Refining an antibody against the archaeal protein Alba

The starting design was an antibody Fv modelled against a largely helical face of the DNA/RNA-binding protein Alba from a Candidatus Bathyarchaeota archaeon. Nothing was measured at the bench: all structures and effects on binding described here were computed.

Target: MPESASILVGKKPVLNYVMACLTLFYSGAKEVIIKARGRAISKAVSVAEALRRGFLTDIKIKNINIGTEQVQPKDRPTPVNVSTIEITLTR

Starting design: VH: EVQLVQSGAEVKKPGESLKISCQAFGYGASEHLIEWIRQMPGQGLEWIGLIHLGKSVANYNENFKGQATLSADKSSSTAYLQWSSLKASDTAMYFCARKKERSVDITALVYWGQGTMVTVSS VL: DVVMTQTPLSLPVTPGEPASISCTSGQSLEHSSGDYHLHWYLQKPGQSPKLLIYKVSNRASGVPDRFSGSGSGTDFTLKISRVEAEDVGVYFCSQLDLPEFTFGQGTKLEIK

Folding the sequences together gives this model.
Amino acid sequence: MPESASILVGKKPVLNYVMACLTLFYSGAKEVIIKARGRAISKAVSVAEALRRGFLTDIKIKNINIGTEQVQPKDRPTPVNVSTIEITLTR
Amino acid sequence: EVQLVQSGAEVKKPGESLKISCQAFGYGASEHLIEWIRQMPGQGLEWIGLIHLGKSVANYNENFKGQATLSADKSSSTAYLQWSSLKASDTAMYFCARKKERSVDITALVYWGQGTMVTVSS
Amino acid sequence: DVVMTQTPLSLPVTPGEPASISCTSGQSLEHSSGDYHLHWYLQKPGQSPKLLIYKVSNRASGVPDRFSGSGSGTDFTLKISRVEAEDVGVYFCSQLDLPEFTFGQGTKLEIK
């Protein structure tokens, strides 16, 4: 049975998210999904690449899903669109 | 059965350095993620950080950055916890621990070392 | 980051009676997958902590069924349906905000 897990990339350093992904894979997750929005997207790619190149060389990128999410900033009268990414990694 | 074995108790003076060890055994031992936890006398548990044994790459609890240093020796599957300048408040039992491999439903610390008591006093 | 609060801190119990320990967080512990990475440990006198319950309600291997866990959001409970002498020790809740663990301050269970 495949087991899937995800993380949401935020303001912590890249290494925090790499170690979170390693924790999930070593616990037996079959897939790990790295999610991010807006400015965090570049960091999500960095996390995926650091993991693949430096820690788990048998990792494969199964899917990359991009999209748009509407959010309502507190300091603005109308919602804004924010880019999103989901990077699915498998071993 | 024994998965993690720690070095023996230490008695230190303030200002001295500390280096204690945790040797991992079993399948895939050299690639384990080893967690470090301390327990001050009569108090609860504090997570210090974790280290990937094979890559010697560590993450720290923000409260311990600049105080604790984690390192590893892949060839002996051993993790180390270091403090370069001890204070009396660093008196504690220090544990290493890890999660169970290939158990997707268990994200808890399943295997614990026996603990290393470190006493810092004048 | 997240503060884990246990009540009571001291729990004297008569053998054969039930016991209940509360663990409360300042923030919801729900992971994005809908799971709660809230775990319970028992530290018997002179020993290392041992896993008792993982992910709220799942008993670890070898743990008797008199132990049960429940909760959601910010409030979690460990129950012992009938306390036995071997249950003496300190109980800790913990949460995992990957990759970081946070622990409650502990509840010391003693026999009256």
């Amino acid at each position: 049975m495949p087991e899937s897990a995800s993380i949401l990339v935020g303001k912590k350093p890249v290494l925090n998210y790499v170690m979170a992904c390693l924790t999930l894979f070593y616990s037996g997750a079959k897939e790990v999904i790295i999610k991010a929005r807006g400015r965090a997207i570049s960091k999500a790619v960095s996390v995926a690449e650091a993991l693949r190149r430096g820690f788990l060389t048998d990792i494969k990128i199964k899917n990359i899903n991009i999209g748009t999410e509407q959010v309502q900033p507190k300091d603005r009268p109308t919602p804004v669109n924010v880019s999103t990414i989901e990077i699915t990694l498998t071993r | 059965e024994v998965q993690l074995v720690q070095s023996g108790a230490e008695v230190k003076k303030p200002g001295e350095s500390l280096k204690i060890s945790c040797q991992a055994f079993g399948y895939g031992a050299s690639e384990h993620l080893i967690e470090w936890i301390r327990q001050m006398p009569g108090q609860g548990l504090e997570w210090i950080g974790l280290i990937h044994l094979g890559k010697s790459v560590a993450n720290y609890n923000e409260n311990f950055k600049g105080q604790a240093t984690l390192s590893a020796d892949k060839s002996s599957s051993t993790a180390y916890l270091q403090w370069s300048s001890l204070k009396a408040s660093d008196t504690a039992m220090y544990f290493c621990a890890r999660k169970k491999e290939r158990s997707v439903d268990i994200t808890a610390l399943v295997y614990w070392g026996q603990g290393t008591m470190v006493t810092v006093s004048s | 980051d997240v503060v884990m609060t246990q009540t009571p801190l001291s729990l004297p119990v008569t053998p054969g009676e039930p016991a209940s320990i509360s663990c409360t967080s300042g923030q919801s512990l729900e992971h994005s997958s809908g799971d709660y990475h809230l775990h319970w440990y028992l530290q018997k006198p002179g020993q290392s902590p041992k896993l008792l319950i993982y992910k709220v309600s799942n008993r670890a291997s070898g743990v008797p069924d008199r132990f049960s866990g429940s909760g959601s959001g910010t409030d979690f409970t460990l129950k012992i349906s009938r306390v036995e002498a071997e249950d003496v020790g300190v109980y800790f809740c913990s949460q995992l905000d990957l990759p970081e663990f946070t622990f409650g301050q502990g509840t010391k269970l003693e026999i009256k």

Antibody residues carry H: for the heavy chain or L: for the light chain and are numbered sequentially along each. Residues without a prefix belong to Alba.

At the centre, L:Leu98 and L:Pro99 of CDR-L3 lay against the helix bearing Met19, Ala20 and Thr23, joined by H:Leu33, H:Leu50 and H:Lys99. CDR-H2 also covered Leu15 and Phe55, while the CDR-H3 backbone hydrogen-bonded to Tyr26 and Ser27 at the helix's end. Further out, L:Ser32 bonded to Ser6, L:Asp97 paired with Lys12, and H:Asp105 lay near Glu3.

1. The first mutant changed L:Glu100 to Gly in CDR-L3, where the glutamate only grazed Lys12 and Asn16. After this replacement, the predicted affinity for Alba was lower, and the starting sequence remained the working design. The mutant could not be placed reliably on the target. Glycine may have loosened the loop or removed a useful attraction to Lys12.

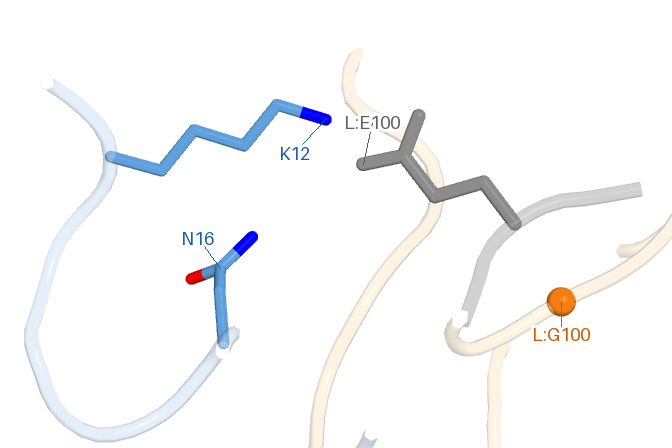
L:Glu100 to Gly beside Lys12 and Asn16, with the old side chain in gray, the new residue in orange and the target's residues in blue. Only one of the repeated predictions is pictured each time, with dashes for its possible hydrogen bonds; some don't hold up in repeat predictions, and the text doesn't count them.

2. This mutant combined H:Val57 to Tyr, H:Lys99 to His and H:Val104 to Ala. H:Val57 had rested on Leu15 and Phe55, H:Lys99 on Thr23, and H:Val104 on Glu3 and Gly28, with a backbone bond to Ser27. So altered, the antibody was predicted to bind less readily, and the set was dropped. No dependable structure emerged to show which replacement was responsible.

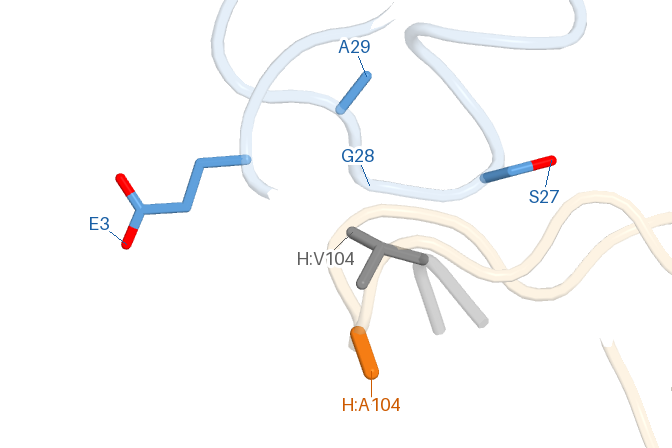
H:Val104 to Ala, with Glu3, Ser27, Gly28 and Ala29.

3. The replacement H:Ile106 to Gln altered a CDR-H3 residue that scarcely reached Ser27. With it, the complex was expected to hold about as well as before. Glutamine settled more closely against Ser27, but the contact apparently added little, and isoleucine was retained.

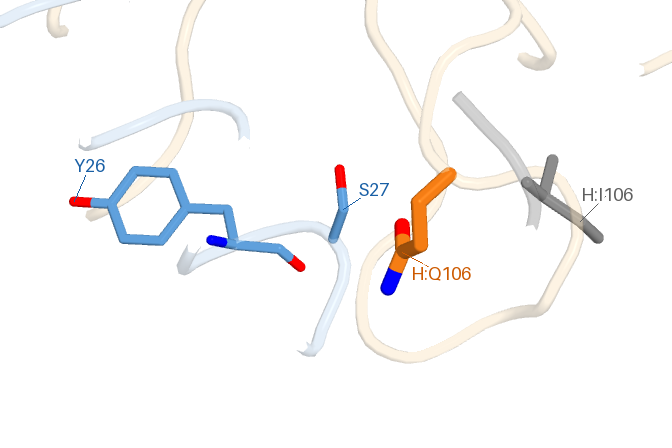
H:Ile106 to Gln near Tyr26 and Ser27.

4. Next came H:Leu33 to Ile, H:Glu101 to Ser and H:Arg102 to Thr. The leucine, in CDR-H1, had lain against Thr23 and Tyr26. In CDR-H3, the glutamate had brushed Tyr26 and the arginine had bonded to it backbone to backbone. The main finding was that the set weakened the predicted interaction, so it was discarded. Its binding geometry was uncertain, though the β-branched isoleucine and threonine may have fitted poorly around Tyr26.

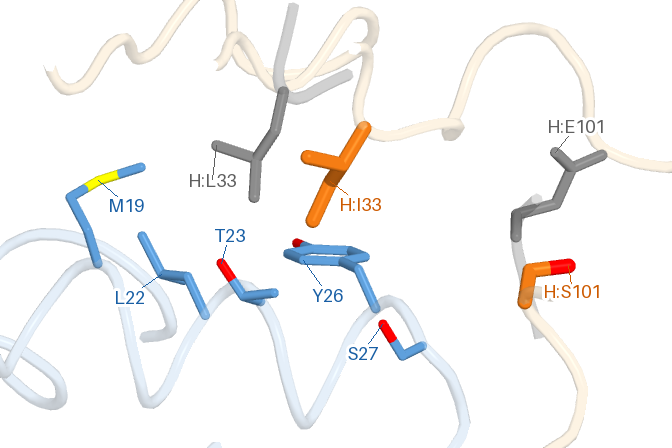
H:Leu33 to Ile and H:Glu101 to Ser, with Leu22, Thr23 and Tyr26.

5. The replacement H:Ser103 to Thr added a methyl group to a residue whose backbone bonded to that of Ser27. Afterwards, the computed affinity was about the same, and serine stayed. Threonine kept only a glancing contact with Ser27, which suggested that this particular bond was dispensable.

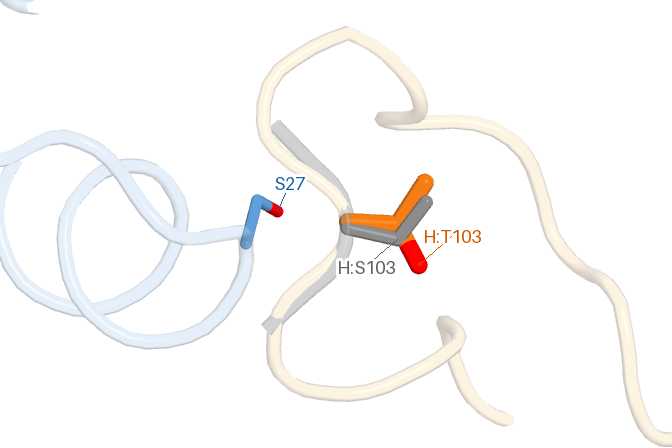
H:Ser103 to Thr beside Ser27.

6. The replacement H:Asp105 to Arg reversed a negative charge in CDR-H3 close to the likewise negative Glu3. The antibody was now predicted to bind more readily, and this mutant became the working design. Arginine found no lasting partner, although L:Ser33 gained a backbone hydrogen bond to Ser6. The likeliest explanation was relief of charge repulsion, which requires no new contact.

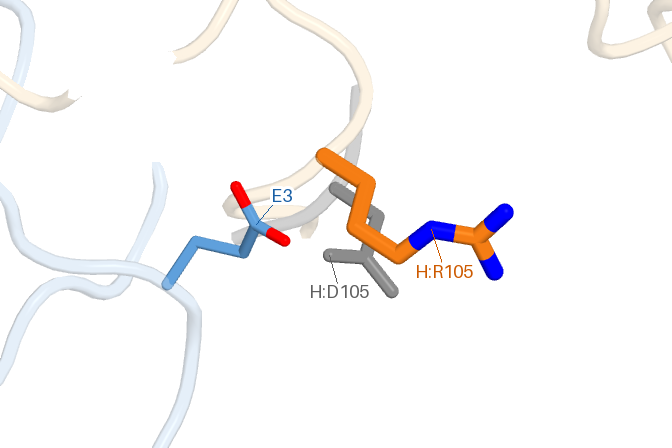
H:Asp105 to Arg, shown with Glu3.

7. The replacement L:Leu98 to Ala shortened the side chain covering Ala20, Thr23 and Leu24. Owing to this change, the modelled complex weakened greatly, and leucine was kept. No trustworthy placement was found. With the rest of the loop unchanged, a methyl group probably could not cover the helix surface that leucine had buried.

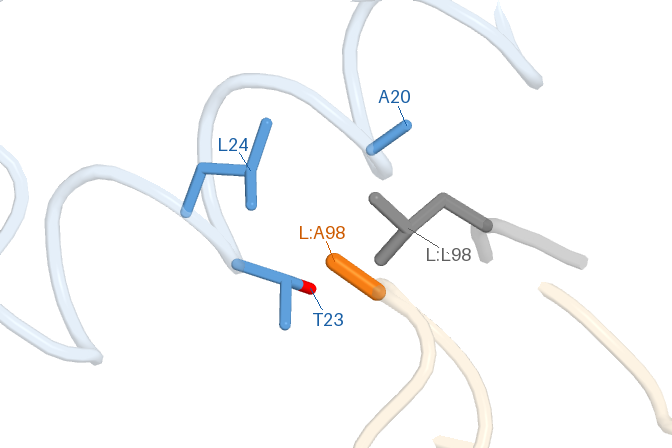
L:Leu98 to Ala, with Ala20, Thr23 and Leu24.

8. The replacement H:Val104 to Leu enlarged a residue that by now touched Pro2, Ser27, Gly28 and Ala29 and shared a backbone bond with Ser27. In essence, it left the predicted interaction alone, and it was not adopted. Leucine met Glu3, Ser27 and Ala29 without that bond. H:Lys55 gained a bond to the Phe55 backbone while H:Arg102 lost its bond to Tyr26, so gains and losses may have cancelled.

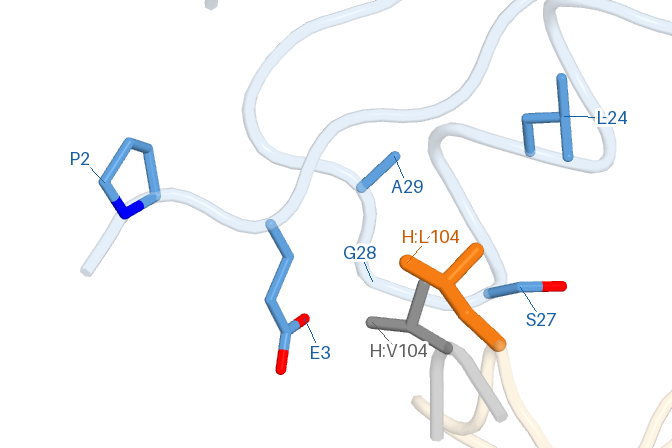
H:Val104 to Leu among Pro2, Glu3, Ser27, Gly28 and Ala29.

9. This mutant carried H:Leu50 to Ile, H:Ser103 to Gly and L:Asp97 to Thr. The old residues had supplied, respectively, packing against Met19, a backbone bond to Ser27 and a salt bridge to Lys12. After these replacements, the predicted affinity was little changed, and the working design stood. Those contacts faded, but H:Glu31 reached Tyr26, H:His52 reached Phe55 and H:Arg105 bonded to the Ser27 backbone, perhaps in compensation.

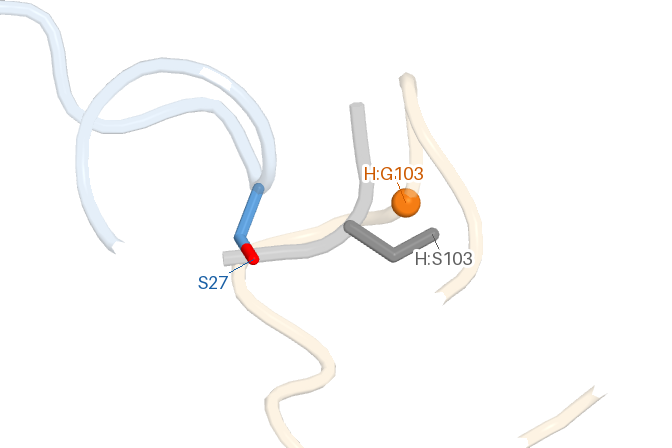
H:Ser103 to Gly next to Ser27.

10. The replacements H:Leu33 to His, H:Lys55 to Arg and L:Leu98 to Pro came together. H:Leu33 had contacted Leu22, Thr23 and Tyr26, H:Lys55 had leaned on Phe55, and L:Leu98 had covered Ala20, Thr23 and Leu24. The resulting antibody was expected to bind far less readily and was set aside. It had no well-defined position on Alba. Losing both leucines plausibly stripped nonpolar packing from the helix, although no single replacement could be blamed.

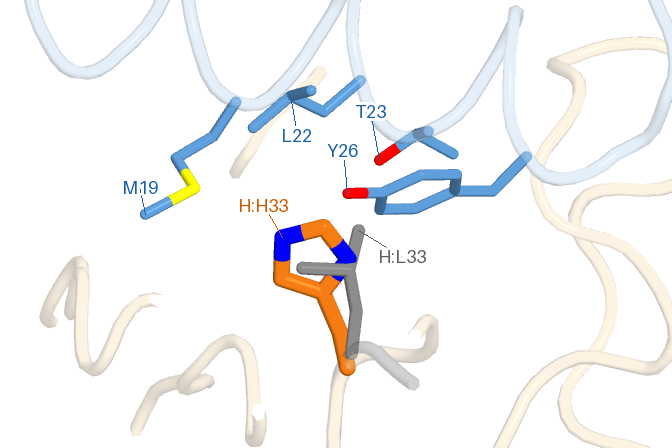
H:Leu33 to His, laid onto the earlier design's pose, with Met19, Leu22, Thr23 and Tyr26.

11. The next mutant paired L:Ser33 to Gly, at the backbone bond to Ser6, with L:Leu98 to Phe, over Ala20, Thr23 and Leu24. Owing to the pair, the complex was predicted to weaken sharply, and neither was kept. Without a reliable structure the cause remained open: the rigid ring may have fitted the helix poorly, or glycine may have slackened CDR-L1.

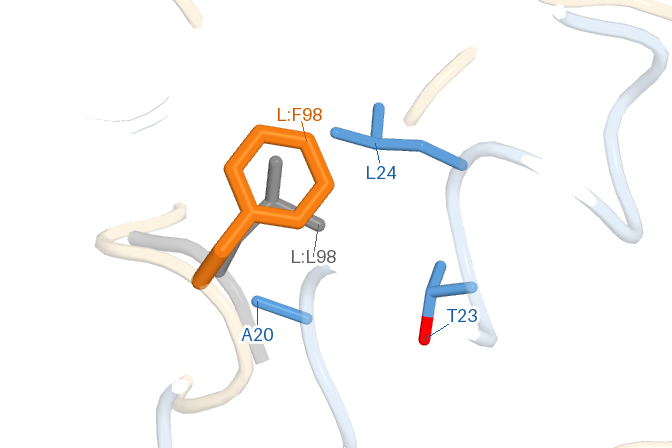
L:Leu98 to Phe, with Ala20, Thr23 and Leu24.

12. The replacement H:Glu101 to Met removed a charge at the fringe of Tyr26. The point to note was that it strengthened the predicted interaction, and it entered the working design. Methionine itself still only skimmed Tyr26, while H:His52 gained contact with Phe55 and H:Val104 left Ala29. A nonpolar side chain may have been easier to accommodate beside the ring, but the contacts did not settle this.

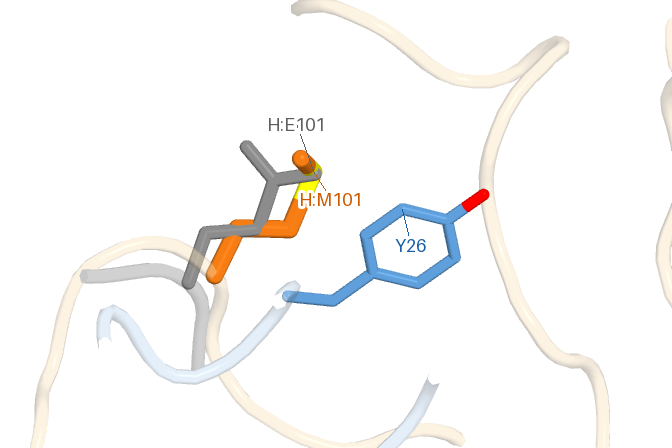
H:Glu101 to Met beside Tyr26.

13. This mutant joined H:Ser103 to Ala with H:Val104 to Gln. The serine had held its backbone bond to Ser27, which the valine now touched only lightly. After both replacements, the computed affinity was much higher, and both were carried forward. Their own contacts were unchanged, but H:Glu31 and H:Met101 closed against Tyr26, and H:Glu31 formed a salt bridge with Arg91. L:Ser32 lost a bond to the Ser6 backbone. The benefit seemed indirect, perhaps arising from the shape of CDR-H3, and could not be assigned to either replacement alone.

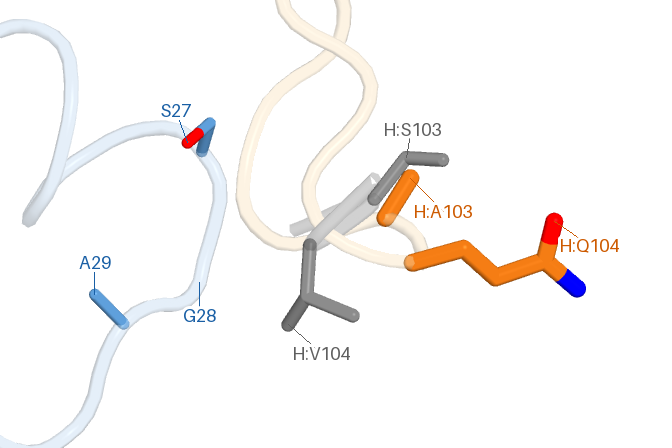
H:Ser103 to Ala and H:Val104 to Gln, with Ser27, Gly28 and Ala29.

14. The replacement H:Arg102 to Gly removed a positive charge near Arg91, at a position bonded to the Tyr26 backbone. The antibody was predicted to bind much as before, so the working design was unchanged. Glycine bonded to the backbones of Tyr26 and Gly28, but the salt bridge from H:Glu31 to Arg91 and the bond from H:Ala103 to Ser27 disappeared. These losses may have offset any relief of repulsion.

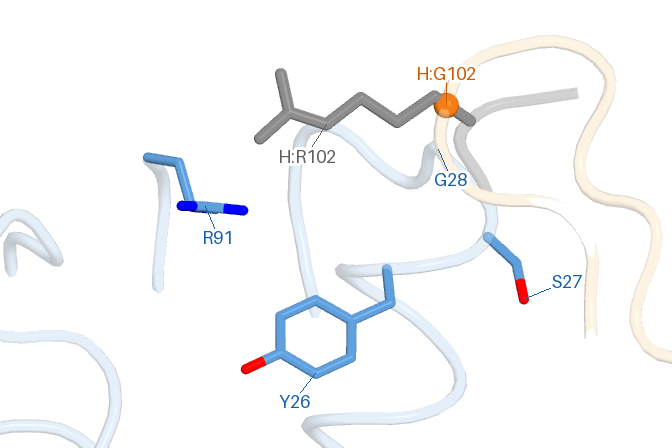
H:Arg102 to Gly, with Tyr26, Ser27, Gly28 and Arg91.

15. The replacement L:Leu98 to Ala recurred in the newer working design, where leucine still covered Ala20, Thr23 and Leu24. As a result, the modelled complex weakened greatly, and the mutant was dropped. Alanine reached Ala20 and Thr23 but not Leu24, and heavy-chain contacts with Met19, Ser27 and Arg91 were lost. In this arrangement, leucine appeared to steady the wider interface.

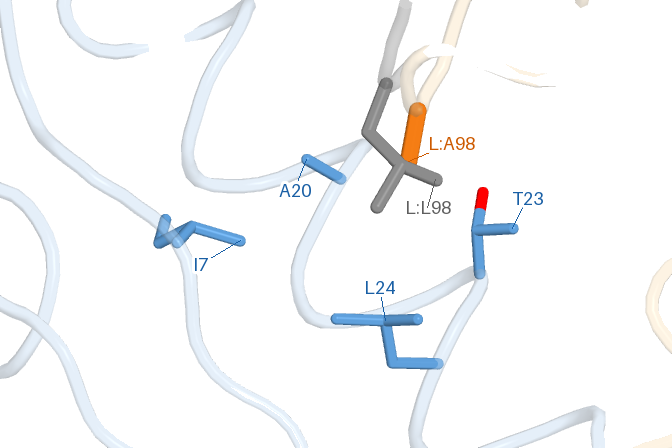
L:Leu98 to Ala, with Ile7, Ala20, Thr23 and Leu24.

16. Another mutant combined H:Arg102 to Gly, L:Leu98 to Ala and L:Pro99 to Ser. The arginine had bonded to Tyr26 and lain near Arg91, the leucine had covered Ala20, Thr23 and Leu24, and the proline had rested on Asn16, Met19 and Ala20. What mattered was that together they strengthened the predicted interaction, giving a new working design. L:Ala98 now lay against Tyr17 and bonded through its backbone to Asn16, L:Ser99 touched Met19, and H:Gly102 bonded to Tyr26 and Gly28. L:Glu100 reached Lys12 and H:Thr107 met Thr23, although the Arg91 salt bridge was lost. Removing proline's constraint may have let CDR-L3 settle where leucine was unnecessary, but the serine was never tested alone.

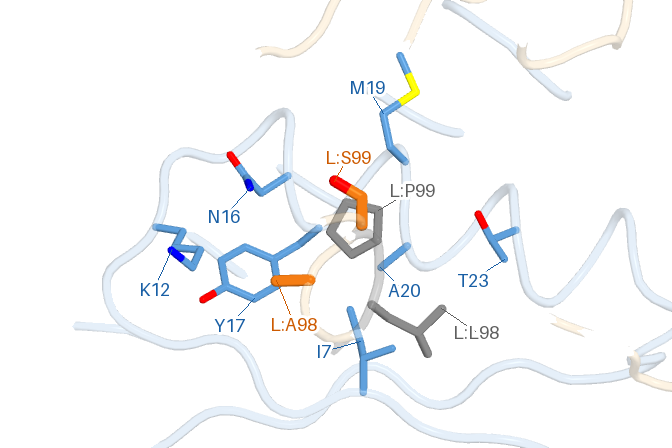
L:Leu98 to Ala and L:Pro99 to Ser, with Lys12, Asn16, Tyr17, Met19 and Ala20.

17. This mutant carried H:His52 to Phe, H:Leu53 to Val and L:Ser33 to Asp. The histidine had hydrogen-bonded to Tyr26 and touched Phe55, the leucine had no persistent contact, and the serine's backbone had bonded to Ser6. After these replacements, the predicted affinity was lower, and none was kept. Phenylalanine lay against Leu22, Tyr26 and Phe55, but both hydrogen bonds were gone, and H:Val57 left Leu15 and Met19. These losses probably outweighed the gains, which included a salt bridge from L:Asp97 to Lys12.

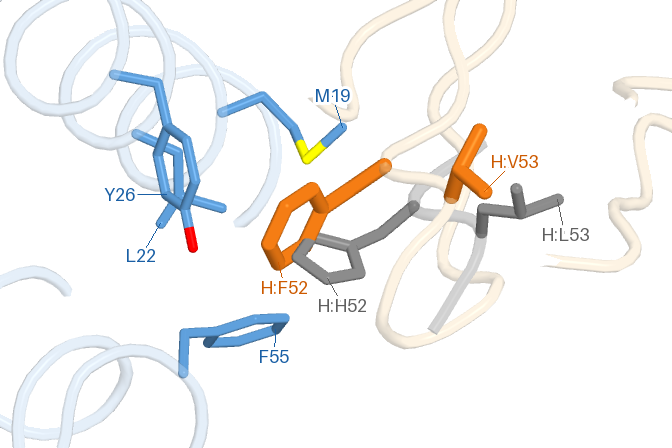
H:His52 to Phe and H:Leu53 to Val, with Met19, Leu22, Tyr26 and Phe55.

The best design was mutant 16, which had a confidently modelled interface and was predicted to bind far better than the start. It carried H:Glu101 to Met, H:Arg102 to Gly, H:Ser103 to Ala, H:Val104 to Gln, H:Asp105 to Arg, L:Leu98 to Ala and L:Pro99 to Ser.

Final design: VH: EVQLVQSGAEVKKPGESLKISCQAFGYGASEHLIEWIRQMPGQGLEWIGLIHLGKSVANYNENFKGQATLSADKSSSTAYLQWSSLKASDTAMYFCARKKMGAQRITALVYWGQGTMVTVSS VL: DVVMTQTPLSLPVTPGEPASISCTSGQSLEHSSGDYHLHWYLQKPGQSPKLLIYKVSNRASGVPDRFSGSGSGTDFTLKISRVEAEDVGVYFCSQLDASEFTFGQGTKLEIK

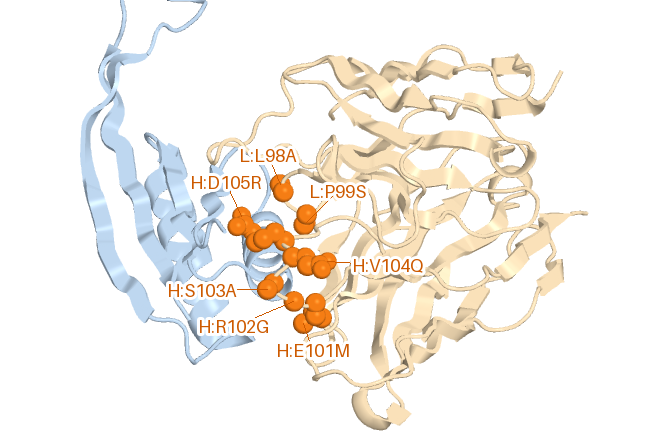
The final complex, with Alba in pale blue, the antibody in pale orange and side chains that differ from the start as orange spheres.

Overall, the predictions favored nonpolar cover for Leu15, Met19 and Phe55, supplied by H:Leu50 and H:Val57. Tyr26 was enclosed by H:Glu31, H:Leu33 and H:Met101, with H:His52 offering a ring that could also hydrogen-bond. Polar contacts framed this centre: H:Asn59 with Asn16, L:Ser32 and L:Ser33 with Ser6, and the acidic L:Glu100 with Lys12. In CDR-H3, the favored design had small residues at H:102 and H:103 and held the helix end through the backbones of H:Gly102 and H:Arg105.

The predictions argued against acidic residues at H:101 and H:105, and against glycine at L:100. They also disfavored every mutant that replaced L:Leu98 while L:Pro99 remained. Alanine was favored there only alongside L:Ser99 and H:Gly102, so the side chain that suited this helix depended on the loops around it.